Interviewer: The target is a flavodoxin-like domain-containing protein from Beggiatoa: MKKKVLITYASRAGSTQGIAQAIGEVFVRHEADVEVRFILDIKDIQTYDIVIIGSPIRDMAWLPEAIRFINIQQQALKHKKVAYFIVGMTLRENTPENCETALHVLDPIKQILQPIDIGLFAGALLRDKRLKFIWWFIAKITGLPDGDFRNFHLVREWADQLAKRLLQEESVPNIAEVSTLQTEK

The starting binder is a nanobody: QVQLQESGGGLVQAGGSLRLSCATSTHTFSLAAMAWFRQAPGKEREFVAVLYSISGYTDYANSVKNRFTISRDNAKNTVYLQMNSLKPEDTAVYYCAANDRVVRGSNSDKYDNWGQGTQVTVSS

Backbone model:
């Protein structure tokens, strides 16, 4: 009797997909029945026991389709184990300010559904090598760094700890000080 | 659509080795799961091995564990199945399969892309 796990994500530039897939690979290793799906492809979540939902930050918010998914599915999600993950370029520097800014993106969503855990991960500016001059020009004008800052070791470690907690019955009582929004200071 | 083409099959004596190749028409980074399945005459298609792209995690059917190794060469957009210590019961058509999303590797119904197969025959 394997737990059914949905890992779903919103994305624009594709960096969030790789993080979602890495999480999925960890849950496969824990012998869960895993599906990793783009969020707009999901119609029905009734069969899943665990739902992990992620989005990049754009304009100080999660993408609208991620917010919409939670609104539409909130009654079903209330009966499931739910975790979130956030992808942002500012998270390549894990300062308290950057983490707090990223976590505030979730304020509207927490009013709808509180997660068991939240992952905070750096993203990437993935560029087409055939357009190298265009990316050089953009970086020169904007000052934004180019490259892949994703730390898949951190993603896999977070997912491994999450899988250990969520694939056990009644795992909630082991509230520890891990990277979560609800451990307030 | 990803196109997959297997090669390297043939006739081999028991105890021998073969390496199967699966050439892909696209970059392997678009393939989240890459797998081998096989089908003997009159039997259902069965799982052999899977490789997941991000972590490199692999898994195998019990019947081939420690004898078969799945691997990849991203520069050549190719997935391999190294088959050692071959037995007559390994005789089958071997299929390469791939998917652009993570799925449970042994679930053949979840793979969107399949090759045409290559015959492996192991004689006594």
């Amino acid at each position: 009797m394997k737990k059914k796990v949905l890992i779903t994500y919103a994305s624009r530039a594709g960096s969030t997909q790789g993080i979602a897939q890495a999480i999925g690979e960890v849950f496969v290793r824990h012998e869960a029945d895993v599906e990793v799906r783009f969020i707009l492809d999901i119609k029905d979540i009734q069969t899943y026991d665990i739902v992990i939902i992620g989005s990049p930050i754009r304009d100080m918010a999660w993408l609208p389709e991620a917010i919409r998914f939670i609104n539409i599915q909130q009654q079903a999600l209330k009966h499931k184990k739910v975790a979130y993950f956030i992808v942002g370029m500012t998270l390549r520097e894990n300062t308290p300010e950057n983490c707090e800014t990223a976590l505030h993106v979730l304020d509207p969503i927490k009013q709808i559904l509180q997660p068991i855990d939240i992952g905070l991960f750096a993203g990437a500016l993935l560029r087409d090598k055939r357009l190298k001059f265009i990316w050089w020009f953009i970086a020169k004008i904007t000052g934004l760094p180019d490259g892949d800052f994703r730390n898949f070791h951190l993603v896999r470690e977070w997912a491994d700890q999450l899988a250990k907690r969520l694939l056990q019955e009644e795992s909630v009582p082991n509230i520890a000080e891990v990277s979560t929004l609800q451990t307030e200071k | 659509q990803v196109q997959l083409q297997e090669s390297g099959g043939g006739l081999v004596q028991a105890g021998g080795s073969l390496r199967l190749s699966c050439a892909t028409s696209t970059h392997t980074f678009s393939l989240a799961a890459m797998a081998w399945f096989r089908q003997a005459p009159g039997k259902e298609r069965e799982f052999v091995a899977v490789l997941y792209s991000i972590s490199g995690y692999t898994d195998y059917a019990n019947s081939v564990k420690n004898r078969f190794t799945i691997s990849r060469d991203n520069a050549k957009n190719t997935v391999y199945l190294q088959m050692n210590s071959l037995k007559p019961e390994d005789t089958a058509v071997y299929y390469c399969a791939a998917n652009d999303r993570v799925v449970r590797g042994s679930n053949s119904d979840k793979y969107d892309n399949w090759g045409q197969g290559t015959q492996v025959t192991v004689s006594s």

Where do they meet?

Designer: Numbering each chain sequentially, binder CDR2 lies against the target helix bearing Q21, E25 and R29, while CDR3 reaches the strand from D33 to R37. Every structure and binding change here is a computational prediction, not an observation.

Interviewer: Take S55K in CDR2 with R104Y and K110G in CDR3. S55 hydrogen-bonds to target E25, R104 lies against the like-charged target K2, and K110 forms a salt bridge with target E35.

Designer: Predicted binding is sharply reduced, with no reliable pose. Removing both the serine hydroxyl and the salt bridge may contribute.

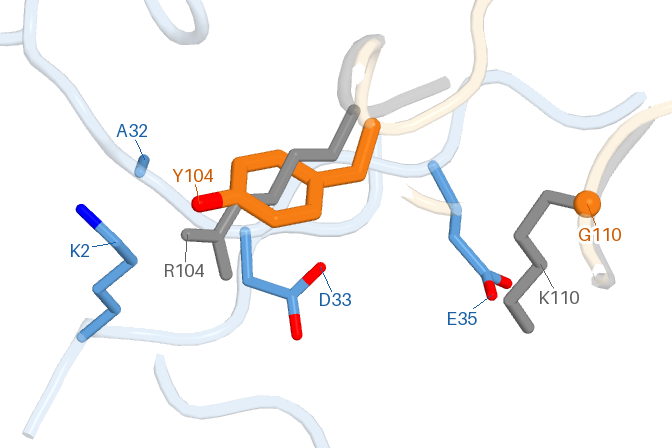
R104Y and K110G near target K2 and E35, with old side chains gray, new ones orange and target residues blue. The close-ups each come from a single predicted structure, whose polar contacts are dashed; the discussion ignores those that don't recur across predictions.

Interviewer: What about Y52L and I54V? In CDR2, Y52 rests on target E25 and V28, and I54 on target G18, Q21, A22, E25 and F152.

Designer: This mutant is far inferior by the score and has no convincing placement. Two smaller side chains may cover the helix too poorly.

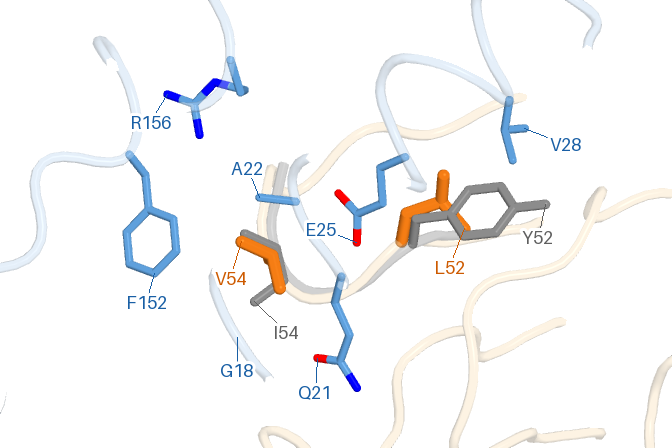
Y52L and I54V beside target A22, E25, V28 and F152.

Interviewer: And S53K with Y57T? The S53 backbone bonds to target E25, and Y57 leans on target R29.

Designer: The pair is computed to be very unfavorable, leaving the pose uncertain. Threonine may be a poor substitute for a ring against arginine.

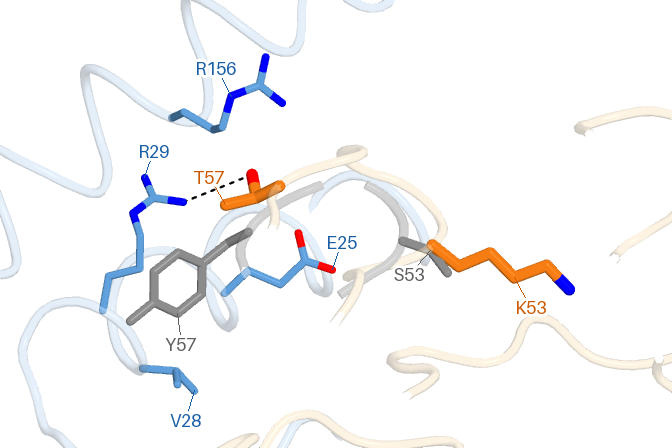
S53K and Y57T near target E25 and R29.

Interviewer: Suppose Y57Q joins R104Y, changing the residues against target R29 and K2?

Designer: Predicted binding is greatly reduced. Without a dependable pose, I cannot separate the two edits.

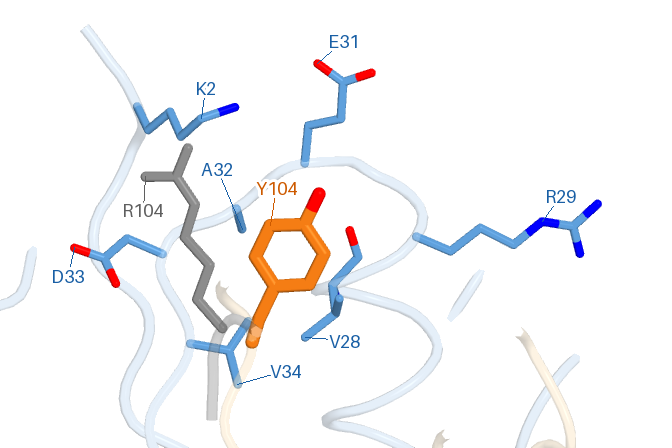
R104Y near target K2, E31 and D33.

Interviewer: Consider A33V in CDR1 with R101Y and N107R in CDR3. A33 and N107 make no stable contact, while R101 sits near target R37, another positive charge.

Designer: Predicted binding is improved, and this becomes the parent. Y101 packs against target E35 and R37, R107 forms a salt bridge with target D33, and V33 makes no lasting contact. R104 also pairs with target E31, though S53 loses its hydrogen bond. Less repulsion and new charge pairs plausibly help, but no edit is isolated.

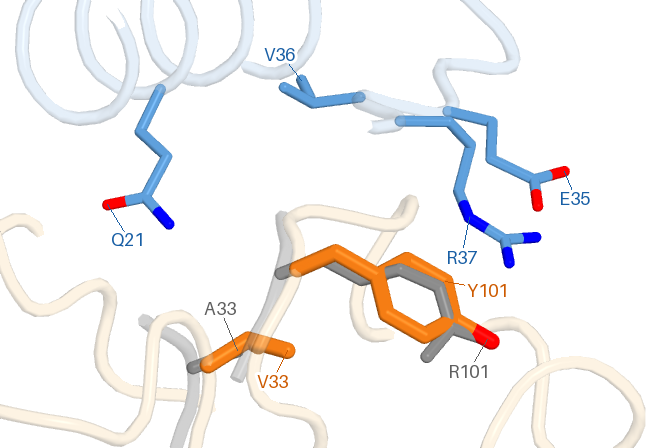
R101Y and A33V, shown with target E35 and R37.

Interviewer: How about V102H and R104D? V102 nestles against target Q21, G24 and V36. Its backbone bonds to target V36, and that of R104 to target V34.

Designer: The mutant is far inferior by the score, with no clear pose. Histidine may crowd the site, and aspartate could repel target E31.

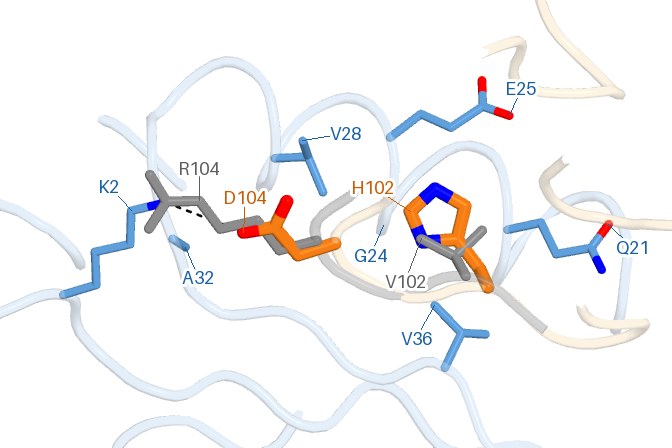
V102H and R104D near target K2, G24 and V36.

Interviewer: What of Y57R, replacing the ring on target R29, plus V102I at the contact with target G24 and V36?

Designer: That is computed to be strongly unfavorable, and no reliable complex emerges. Arginine would face a like charge, so isoleucine need not be responsible.

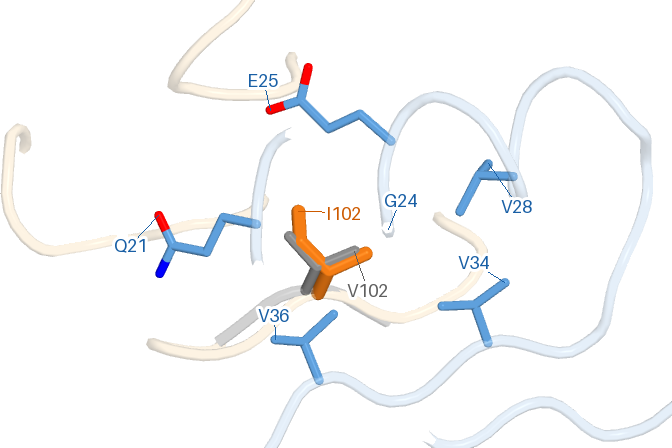
V102I beside target Q21, G24 and V36.

Interviewer: Now Y57T and Y101D, replacing tyrosines that lie on target R29 and on target E35 and R37?

Designer: Predicted binding is much reduced, and the placement is unresolved. Both rings go, and aspartate might also repel target E35.

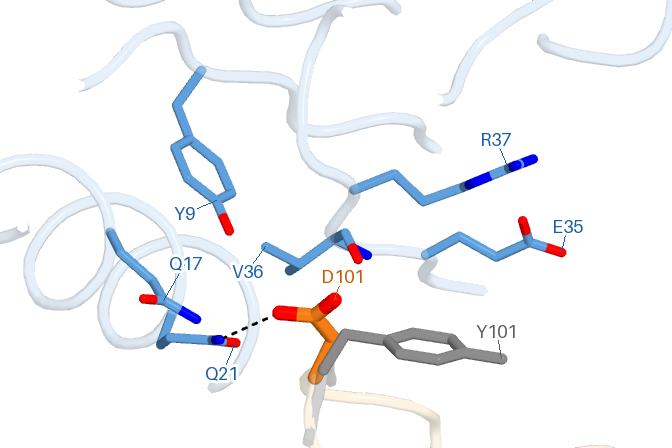
Y101D near target E35 and R37.

Interviewer: And S53L with Y57V? S53 now only grazes target E25, while Y57 still covers target R29.

Designer: By the score it is far inferior, without a trustworthy pose. Losing the tyrosine is again a possible cause.

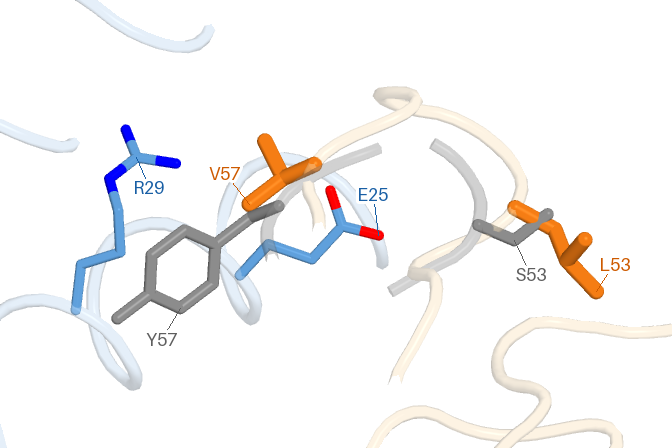
S53L and Y57V near target E25 and R29.

Interviewer: Take R104M and S108R in CDR3. R104 pairs with target E31 but remains beside target K2, and S108 has no regular partner.

Designer: These edits are computed to be favorable, giving a new parent. M104 packs on target K2, E31, A32 and D33 and keeps the backbone bond to target V34. R108 makes no stable contact. K110 gains a salt bridge to target D33, while D100 loses its bond to target Q21. A neutral, flexible chain may suit this patch of mixed charges, though R108 could contribute indirectly.

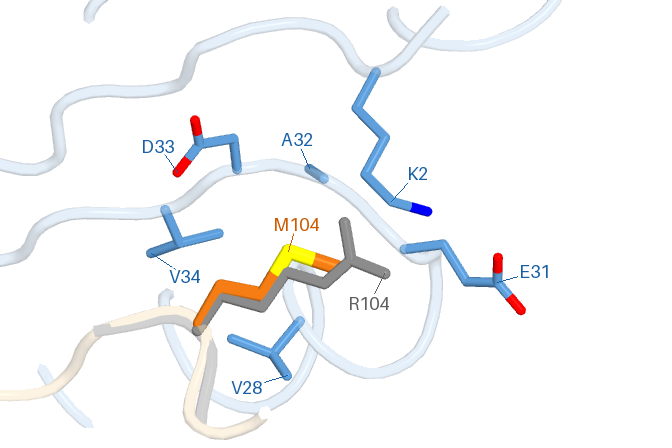
R104M beside target K2, E31, A32 and D33.

Interviewer: What about Y52Q, Y57W and M104L? The tyrosines touch target E25, V28 and R29, and the methionine fills that patch.

Designer: Predicted binding is heavily reduced, with no credible pose. Even the conservative replacements change shape, but any of the edits could be responsible.

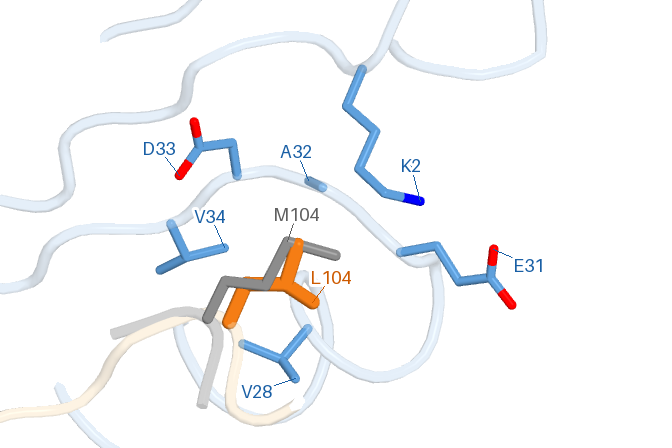
M104L near target K2, E31 and D33.

Interviewer: Then S53Y, V102Y and M104Y, where the old backbones bond to target E25, V36 and V34, respectively?

Designer: The combination is computed to be highly unfavorable and finds no settled placement. Bulky rings may hold the backbones apart.

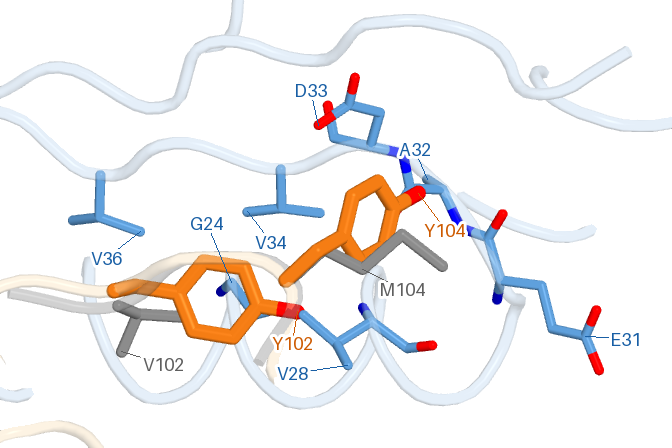
V102Y and M104Y near target G24, V34 and V36.

Interviewer: How do I54V and Y101Q fare? I54 touches target A22, E25 and F152, and Y101 lies over target E35 and R37.

Designer: Predicted binding is essentially unchanged, so the parent stays. V54 loses target F152 but keeps the backbone bond to target E25. Q101 instead hydrogen-bonds to target Y9 and Q21, and the V102 backbone also bonds to Q21. These gains may offset lost packing and the approach of K110 to the positive target K4.

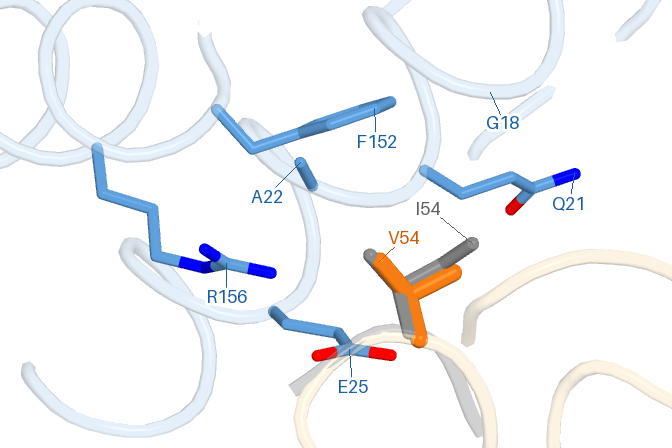
I54V near target A22, E25 and F152.

Interviewer: And S55H with V102S? S55 bonds to target E25, and V102 packs against target Q21, G24 and V36.

Designer: This mutant is far inferior by the score, its pose uncertain. Histidine may not reproduce the serine's bonding, while serine offers less nonpolar surface than valine.

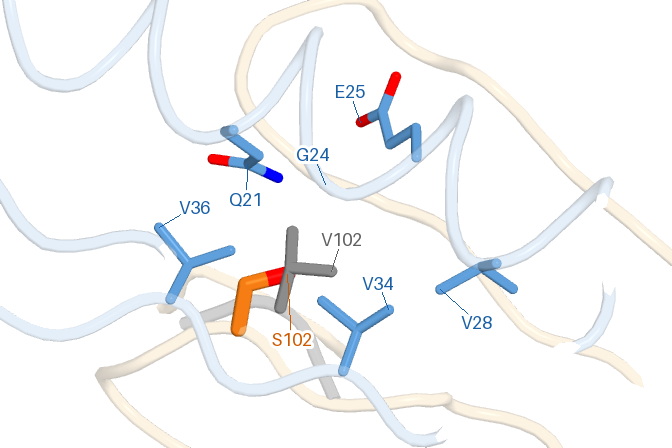
V102S beside target Q21, G24 and V36.

Interviewer: Suppose I54V, next to target F152, comes with Y52D, replacing the ring on target E25 and V28?

Designer: Predicted binding is drastically reduced, with no dependable pose. Since V54 is tolerated alongside Q101, I suspect the aspartate, which removes packing and brings negative charge toward target E25.

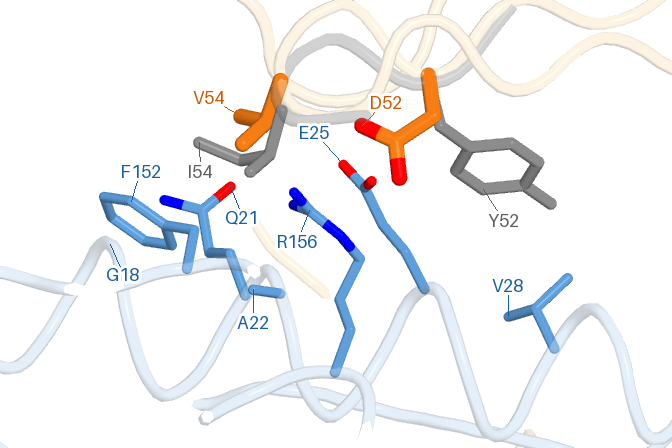
Y52D and I54V near target E25, V28 and F152.

Interviewer: Consider I54R, S55T and Y57K. The old residues contact target A22, E25, R29 and F152 between them.

Designer: They are computed to be very unfavorable, with no clear placement. Arginine may fit poorly at the partly nonpolar site, and lysine could repel target R29.

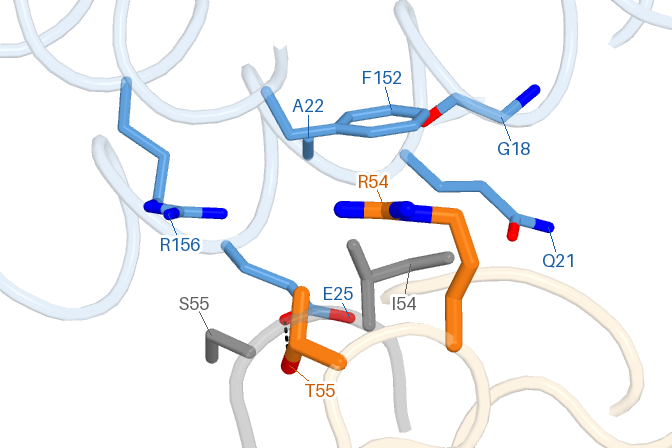
I54R and S55T near target A22, E25 and F152.

Interviewer: What about F29S in CDR1 and D109E in CDR3? Neither old residue consistently touches the target.

Designer: The mutant is superior by the score and becomes the parent. Neither new residue makes a stable contact either, so the contacts do not explain the gain.

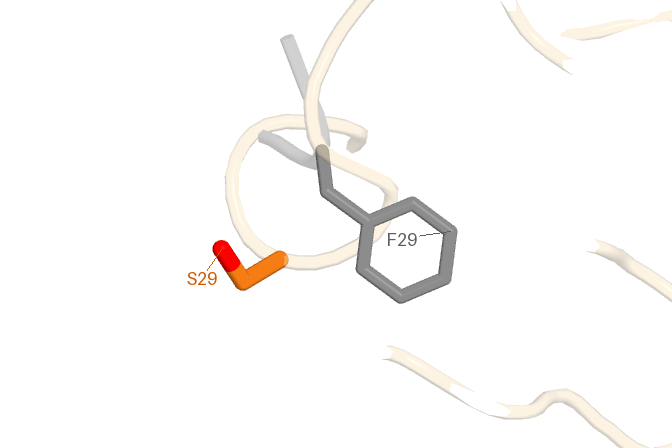
F29S, with no target residue close enough to be drawn.

Interviewer: And Y52F, I54Y and Y101L? Y52 touches target E25 and V28, I54 target A22, E25 and F152, and Y101 target E35 and R37.

Designer: Predicted binding is greatly reduced. F52 keeps its partners, but Y54 trades target A22 and F152 for G18 and Q21, and L101 moves to target Q17, Q21 and V36. The D100 and V102 backbones gain bonds to target Q21. The rearranged packing may fit less well, though the comparable departures by V54 and Q101 are tolerated, so the cause is unclear.

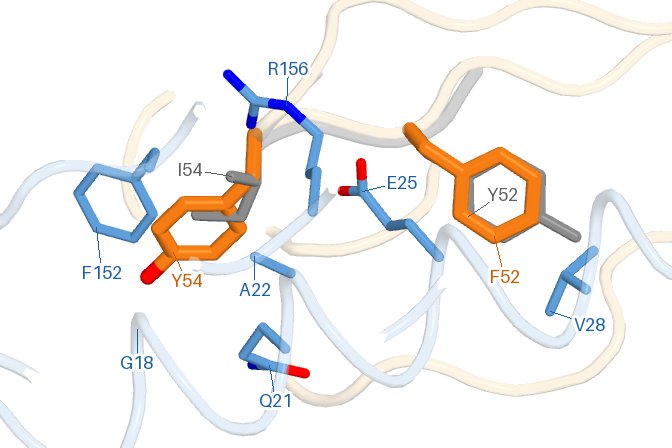
Y52F and I54Y beside target Q21, E25 and V28.

Interviewer: Which design is best overall?

Designer: The parent carrying F29S, A33V, R101Y, R104M, N107R, S108R and D109E: QVQLQESGGGLVQAGGSLRLSCATSTHTSSLAVMAWFRQAPGKEREFVAVLYSISGYTDYANSVKNRFTISRDNAKNTVYLQMNSLKPEDTAVYYCAANDYVVMGSRREKYDNWGQGTQVTVSS

Its predicted binding is greatly improved over the start, and its interface is modelled with confidence.

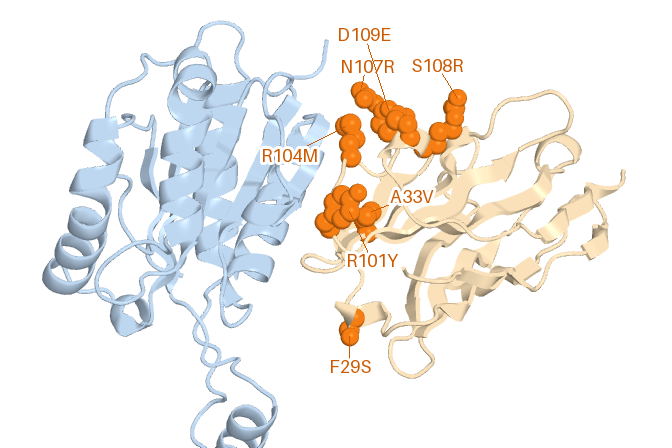
The final complex, with the target pale blue, the binder pale orange and side chains that differ from the start as orange spheres.

Interviewer: What does this target want from a binder?

Designer: The predictions favor keeping CDR2 intact: aromatic Y52 on target E25 and V28, aliphatic I54 against target A22 and F152, small polar S55 bonding to target E25 and R29, and Y57 on R29.

In CDR3, they favor compact V102 and flexible, neutral M104, whose backbones bond to target V36 and V34. They also favor an uncharged residue at 101, either tyrosine or possibly glutamine, and positive R107 and K110 facing target D33.

They argue against like charges beside target K2, E25, R29 or R37, and against replacing Y52, S55, Y57 or V102. Because every mutant combines edits, these preferences remain inferences.